# Designing a small binder for a Bacillales flavodoxin-like protein

An arginine on one of the target's helices was the most distinctive residue of this binding site, offering a charged tip to acidic side chains and a long hydrocarbon stem to nonpolar ones. The target was a flavodoxin-like domain-containing protein from Bacillales, possibly a single domain of it, and the binder was a miniprotein of 67 residues. All structures and outcomes described here were computed from a structural model, so they are plausible but untested by experiment.

Target sequence: MRTLVLYESLSGNTSRLAAIIAEMLEDKGVAVTIQPLRTFLNLKKEEGLALIQDKQKILIGTYTDDTHEPLELVEELLEEYDLAHADVAAFGTGDTQWGDRYCFAAREIARVYESAYPVLKIEQMPARNDLVTIEKWLEAMGSE

Starting binder sequence: MEKKRYFIDIFKNGKSISVRFVRLTDEEFEEYKSKATKYTDNEINIYSMPLGDGVKLEVFSLEDLIN

Co-folded model of the target and the binder:
């Protein structure tokens, strides 16, 4: 199984989460490509298509704050690339003091791509205890 | 001979800059532990080893965490 991890990070929290996800997948024998979303969107179209076309899963992670920038990048992704061939899942970091906006961008990704998987939500910097949550999320995707 | 899973957090000047999962035999981990300082955080044993130039490893067993 081949998996692409795309992420956008501001403070490092989401990039750390994406790195943990990629390392766990590789430890489980999954072939993983990890790429910042902004870097991916700056590729030539043929290069971007080459990264996507053979991937069975695409994991997309963002942060949530008062800006709309992560959702604008997701809108660009949706306009430029067709991901219907792959299972899409969303992950995100945020601050629970945002209340109903906590991980809003990740929830919107799951809605737009009609993801069959629950959104992985991690508060701020992924901590040691979050590793259990992350691994269970990944195992649920692989088992069913 | 059996390898177990460990998480490695790599710090530069007090800030985490990279993470890794590794598989180590008990003998390999005992050698790391002989060079490391143990501390406990939220009931997880962390084995910390400075490498110089502000670089530090923090290692813990995934078996202890997940079980």
């Amino acid at each position: 199984m081949r998996t692409l991890v795309l992420y956008e990070s501001l403070s490092g929290n989401t990039s750390r989460l994406a790195a943990i996800i990629a390392e766990m997948l590789e430890d489980k024998g999954v072939a993983v490509t990890i790429q910042p979303l902004r870097t991916f969107l700056n590729l030539k179209k043929e290069e971007g298509l080459a990264l996507i076309q053979d991937k069975q899963k695409i994991l997309i992670g963002t942060y949530t704050d008062d800006t709309h920038e992560p959702l604008e990048l997701v809108e660009e992704l949706l306009e430029e690339y067709d991901l219907a061939h792959a299972d899409v899942a969303a992950f995100g970091t945020g601050d629970t003091q945002w209340g109903d906006r906590y991980c809003f961008a990740a929830r919107e990704i799951a809605r737009v791509y009609e993801s069959a998987y629950p959104v992985l939500k991690i508060e701020q910097m992924p901590a040691r205890n979050d590793l259990v949550t992350i691994e269970k999320w990944l195992e649920a995707m692989g088992s069913e | 001979m059996e390898k177990k899973r460990y998480f490695i957090d790599i710090f530069k000047n007090g800030k985490s800059i990279s993470v890794r999962f590794v598989r180590l035999t008990d003998e390999e981990f005992e050698e790391y532990k002989s060079k490391a300082t143990k501390y406990t955080d939220n009931e997880i044993n962390i084995y910390s080893m400075p490498l110089g130039d502000g670089v530090k490893l923090e290692v813990f067993s995934l078996e202890d965490l997940i079980n």

That arginine, the target's Arg128, lay beside a nonpolar patch formed by Ile20, Met24, Leu131 and Val132. Around the patch were the target's charged Arg16, Glu23, Asp27, Lys28 and Glu135. The binder covered this mostly helical surface with its strands and its second helix. Each step made one mutation in the baseline, meaning the best design up to that point, and was compared with it.

Step 1. Isoleucine 46, on the binder's fourth strand, was mutated to alanine. The isoleucine had rested against the target's Arg128. Predicted binding was reduced, and the starting design remained the baseline. The model could not place the variant reliably, so its contacts were unknown, but a lone methyl group probably left the arginine's stem with less support.

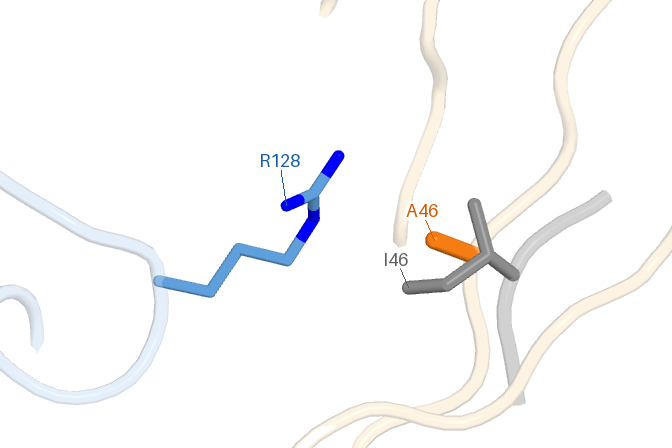
Isoleucine 46 to alanine beside the target's Arg128, with the old side chain in gray, the new one in orange and target residues in blue. Throughout, dashed lines are the polar contacts of just the one model drawn; a bond that most other predictions lack is treated as absent in the text.

Step 2. On the binder's first strand, arginine 5 was changed to tyrosine. The arginine had formed salt bridges with the target's Asp27 and Glu135. This variant ranked far lower and was dropped. No dependable bound arrangement emerged, and a likely reason was that a neutral, rigid ring could not replace a flexible positive group between acidic partners.

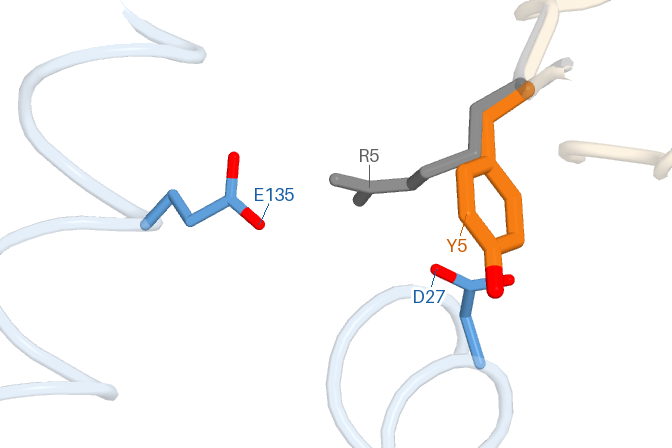
Arginine 5 to tyrosine, laid onto the earlier design's pose, with the target's Asp27 and Glu135.

Step 3. Aspartate 9, further along the same strand and paired with the target's Arg16 in a salt bridge, was mutated to leucine. The calculation strongly disfavored the change, which was not kept. The variant's position on the target was uncertain. Leucine branches much as aspartate does but has no charge, so it may have been a poor neighbor for the arginine's tip.

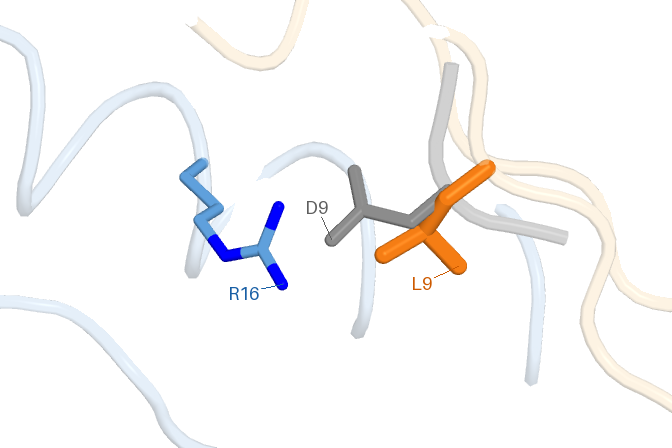
Aspartate 9 to leucine, superimposed on the earlier design's pose, near the target's Arg16.

Step 4. The binder's phenylalanine 7, also on the first strand, was changed to methionine. Its ring had lain against the target's Ile20 and Leu131. The variant was predicted to bind worse, so phenylalanine stayed. There was no trustworthy complex to inspect. Methionine is also nonpolar, but its slim, flexible chain presumably covered the patch less well than a broad ring.

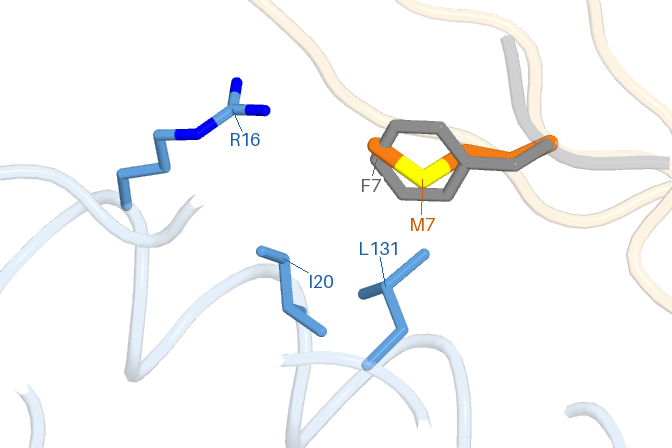
Phenylalanine 7 to methionine, with the target's Arg16, Ile20 and Leu131.

Step 5. Arginine 20, on the binder's second strand, had only grazed the target's Glu23 and was mutated to tyrosine. Predicted binding fell sharply, leaving the baseline as it was. The model settled on no clear placement. So light a contact did not readily explain the loss, although opposite charges can attract without touching closely.

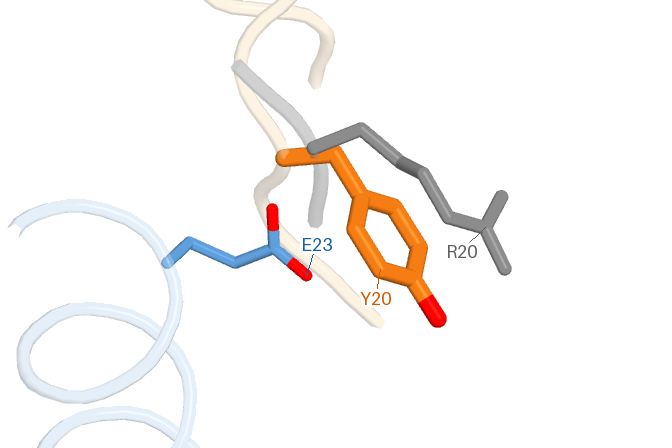
Arginine 20 to tyrosine, laid onto the earlier design's pose, beside the target's Glu23.

Step 6. The same arginine 20, at the fringe of the target's Glu23, was next changed to histidine. This design ranked lower than the baseline and was set aside, though the drop was smaller than with tyrosine. Its binding geometry was also unresolved. Histidine is mostly uncharged at neutral pH, so both results were consistent with a preference for a long, positive side chain near the glutamate.

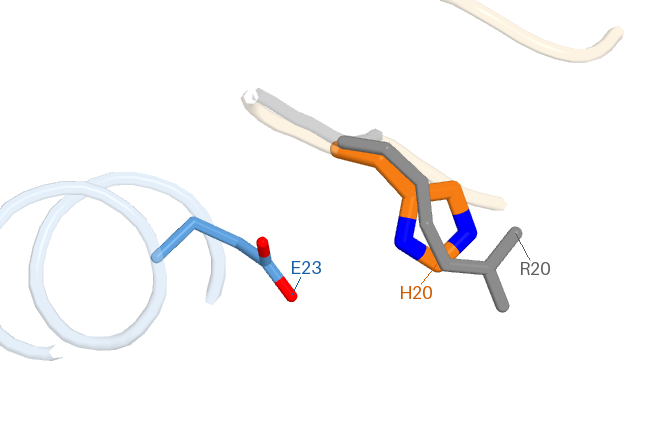
Arginine 20 to histidine, with the target's Glu23.

Step 7. Valine 19, on the binder's second strand, was mutated to leucine. The valine had sat against the target's Ala19 and Ile20. Predicted binding improved, and the variant became the baseline. Leucine kept the contact with Ile20 and traded Ala19 for the target's Ala127 and Leu131, suggesting that its extra length let it span the nonpolar patch. The rest of the interface shifted too. The binder's Phe7 reached the target's Met24, while the target's Glu23 gained packing from the binder's Arg20 and a backbone hydrogen bond from its Phe21. Salt bridges were lost from the binder's Arg5 to the target's Asp27 and from the binder's Asp9 to the target's Arg16, and the binder's Ile44 left the target's Arg128. One added carbon had thus altered contacts well beyond its own position.

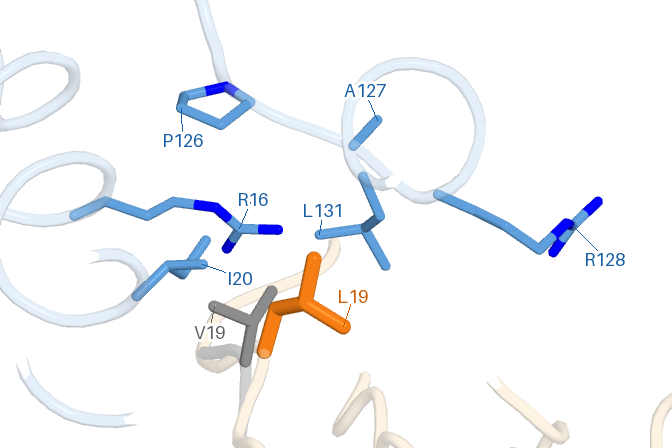
Valine 19 to leucine, with the old binder laid onto the new pose, among the target's Arg16, Ile20, Pro126, Ala127, Arg128 and Leu131.

Step 8. In the new baseline, the binder's arginine 5 was changed to tryptophan. The arginine now made a salt bridge with the target's Glu135 while lying close to the like charge of the target's Lys28. By the model, the variant was much less likely to bind, and it was discarded. It could not be positioned with confidence. Any relief from repulsion was apparently outweighed by the lost salt bridge or by the bulk of the rings.

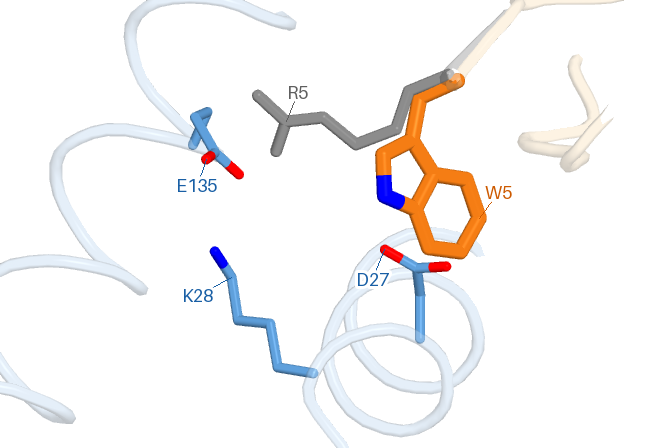
Arginine 5 to tryptophan, superimposed on the earlier design's pose, with the target's Asp27, Lys28 and Glu135.

Step 9. The binder's phenylalanine 7, by now in contact with the target's Met24 and Leu131, was mutated to tyrosine. The calculation disfavored this mutation, and the baseline stood. Tyrosine preserved those contacts and added a hydrogen bond to the target's Glu135. The binder also regained the Arg5 salt bridge to the target's Asp27 and the Ile44 contact with the target's Arg128, and its Asn42 formed a hydrogen bond to the target's Asn129. However, the binder's Leu19, Arg20 and Arg23 lost their packing against the target's Ile20, Glu23 and Asp27, respectively. Making room for the hydroxyl may have shifted the binder, with the new contacts failing to repay the lost ones.

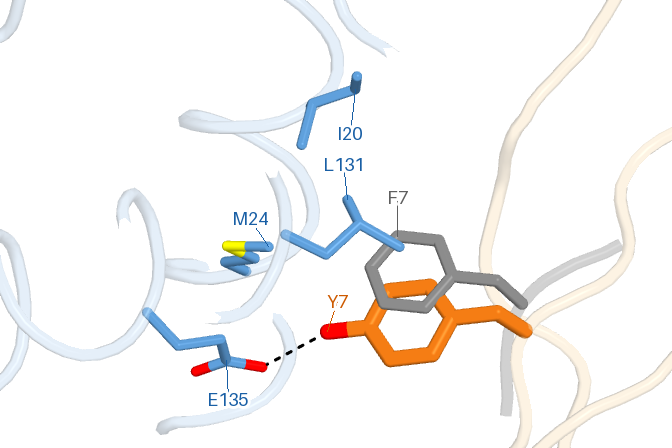
Phenylalanine 7 to tyrosine, with the target's Ile20, Met24, Leu131 and Glu135.

Step 10. The binder's arginine 5, still paired with the target's Glu135 and near its Lys28, was changed to lysine. The variant was predicted to bind far worse and was not carried forward. No reliable complex was obtained. Since lysine kept the positive charge, the position seemed to depend on something more, perhaps arginine's longer reach or its flat tip with several hydrogen bond donors.

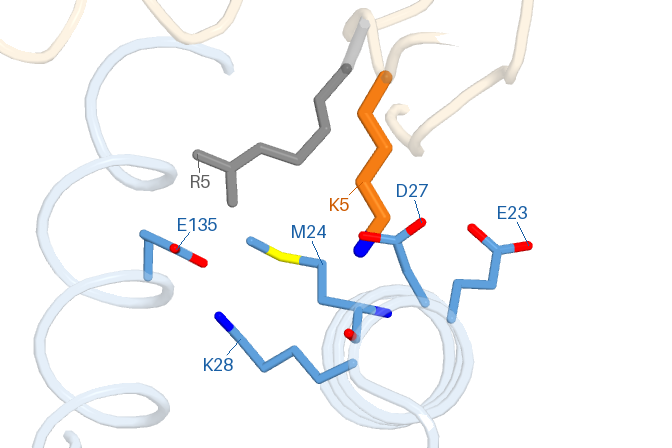
Arginine 5 to lysine, laid onto the earlier design's pose, with the target's Glu23, Met24, Asp27, Lys28 and Glu135.

Step 11. Isoleucine 66, on the binder's second helix, was mutated to leucine. It had made only glancing contact with the target's Val132 and Glu135. The variant ranked higher and took over as the baseline, now carrying Leu19 and Leu66. The leucine packed properly against those same target residues. The two amino acids are isomers, but leucine branches further from the backbone, which probably brought its bulk closer to the target and may also have suited the helix.

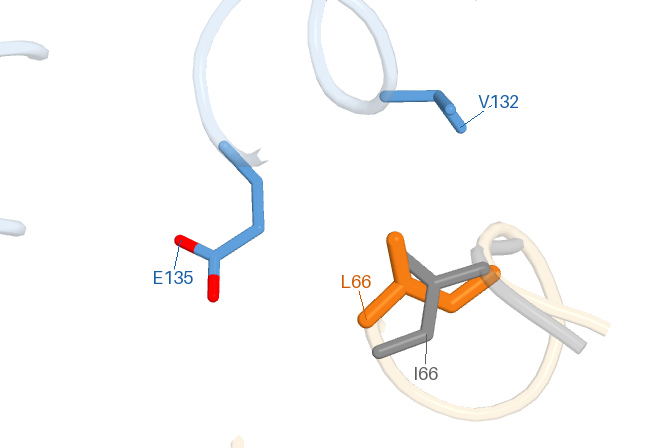
Isoleucine 66 to leucine, with the target's Val132 and Glu135.

Step 12. The binder's leucine 19, nestled among the target's Ile20, Ala127 and Leu131, was changed to glutamine. Predicted binding was greatly reduced, so leucine was retained. The model gave no firm picture of the complex. Glutamine is similar in size, but its amide would probably have had to shed water in a spot with few polar partners, a cost that neither valine nor leucine paid.

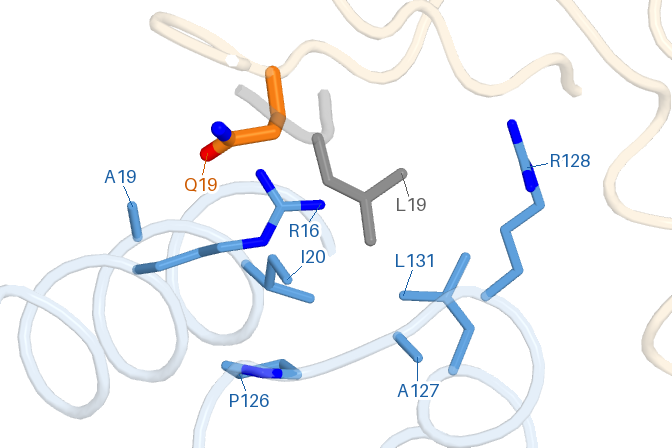
Leucine 19 to glutamine, with the target's Arg16, Ala19, Ile20, Pro126, Ala127, Arg128 and Leu131.

Step 13. The mutation of arginine 5 to tyrosine was repeated, this time in the binder carrying both new leucines. Here the arginine bridged to the target's Glu135, with the target's Lys28 nearby. Once more the variant ranked far lower and was dropped, and its placement was uncertain. The changes elsewhere had apparently not relaxed the preference for arginine.

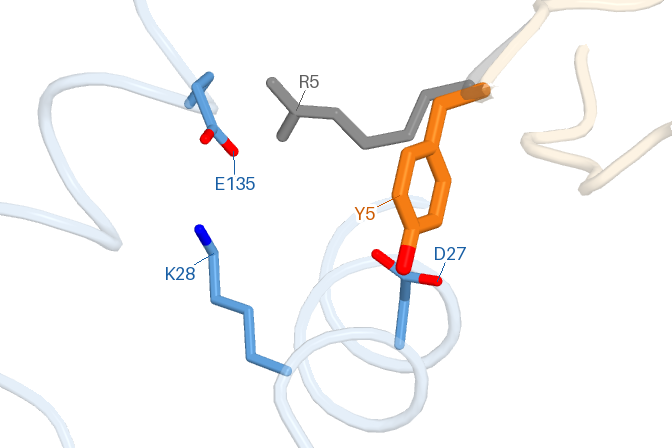
Arginine 5 to tyrosine, superimposed on the earlier design's pose, with the target's Asp27, Lys28 and Glu135.

Step 14. The binder's aspartate 9, which now only brushed the target's Arg16, was mutated to tyrosine. The change was strongly disfavored by the calculation, and aspartate stayed. No convincing bound structure resulted. The salt bridge had already gone in step 7, so its loss could not be the explanation. Taken with the leucine of step 3, the result hinted that small size or a negative charge mattered here even without close pairing.

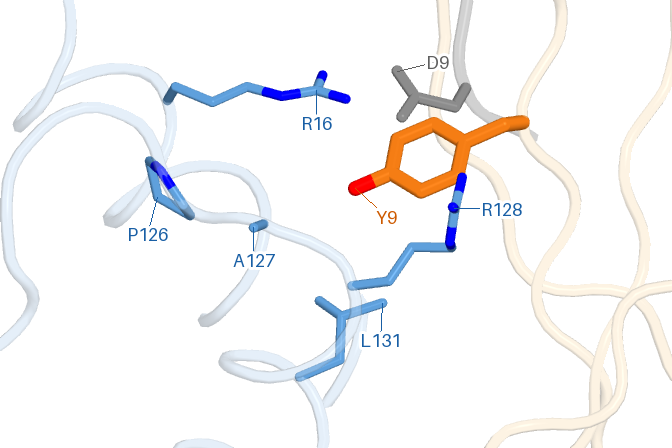
Aspartate 9 to tyrosine, with the target's Arg16, Pro126, Ala127, Arg128 and Leu131.

Step 15. Isoleucine 46, still leaning on the target's Arg128 from the binder's fourth strand, was changed to aspartate. The model made this variant far less likely to bind, and the baseline was kept. Despite its opposite charge, the aspartate formed no lasting contact with the arginine or any other target residue, and the binder's Asp41 lost its own salt bridge to it. As with alanine, nonpolar support for the arginine's stem was probably missed, and another acid near the binder's Asp41 and Glu58 may have added repulsion.

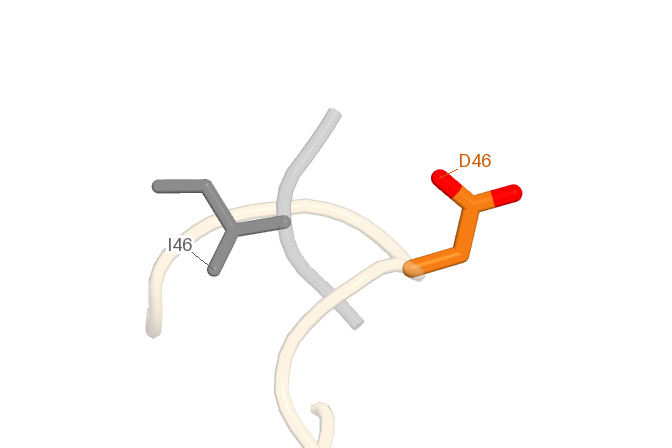
Isoleucine 46 to aspartate, with the old binder laid onto the new pose and no target residue near enough to be drawn.

Step 16. On the binder's second helix, leucine 62 was mutated to methionine. The leucine had lightly touched the target's Met24. Predicted binding was essentially unchanged, so the baseline kept leucine. Methionine packed against the target's Glu135, but the binder's Leu66 lost its contact with that residue, and the gain and loss may have cancelled out.

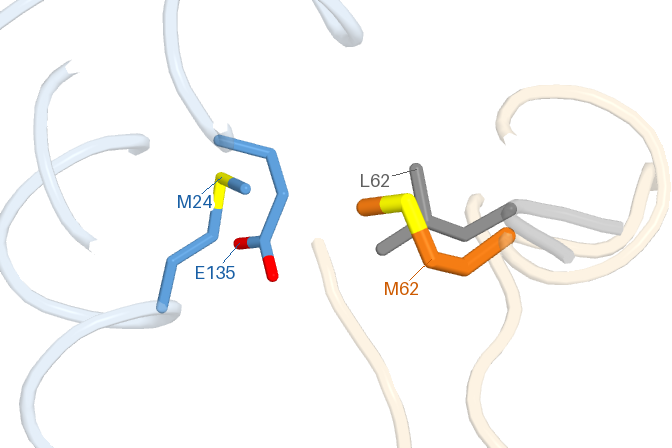
Leucine 62 to methionine, with the target's Met24 and Glu135.

Step 17. Serine 18, on the binder's second strand and in marginal contact with the target's Arg16, was changed to alanine. The calculation favored the mutation, and it joined the baseline. Alanine touched the arginine just as faintly, so the contacts did not explain the gain.

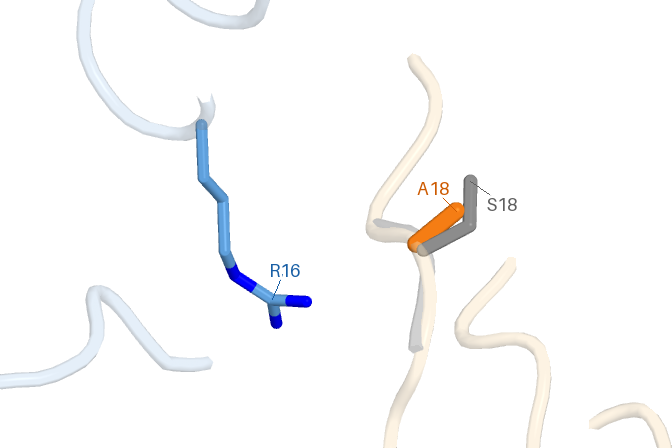
Serine 18 to alanine, with the target's Arg16.

The best design overall combined valine 19 to leucine, isoleucine 66 to leucine and serine 18 to alanine. It was predicted to bind far better than the starting design, and its interface was modelled with confidence.

Final binder sequence: MEKKRYFIDIFKNGKSIALRFVRLTDEEFEEYKSKATKYTDNEINIYSMPLGDGVKLEVFSLEDLLN

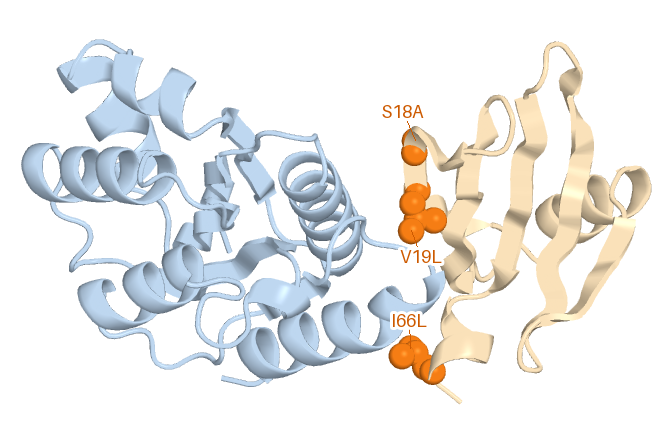
The whole final complex, with the target in pale blue, the binder in pale orange and the side chains that differ from the start as orange spheres.

At the center of this site, the predictions favored well-fitted nonpolar side chains. The binder's Phe7, Leu19, Phe60 and Leu65 gathered around the target's Leu131, and its Leu66 extended the cover to the target's Val132 and Glu135. Phenylalanine was preferred over methionine or tyrosine at binder position 7, leucine over valine or glutamine at 19, and leucine over isoleucine at 66. The target's Arg128 was met by the binder's Ile46, Phe60 and Leu65, with Asp41 supplying a salt bridge. Of that group only position 46 was varied, and it favored isoleucine over a small or acidic residue.

Around the rim, the predictions favored complementary charges: arginine specifically at binder position 5 for the target's Glu135, arginine at 20 for the target's Glu23, and aspartate at 9 near the target's Arg16. The binder's Arg23 and Ser16, neither of them varied, added a salt bridge to the target's Asp27 and a hydrogen bond to its Arg16, respectively. Alanine was preferred to serine at binder position 18, while 62 accepted leucine or methionine. By the model, the changes to avoid were polar groups in the nonpolar center, aromatic or nonpolar replacements for the charged rim residues, and lysine in place of the binder's Arg5.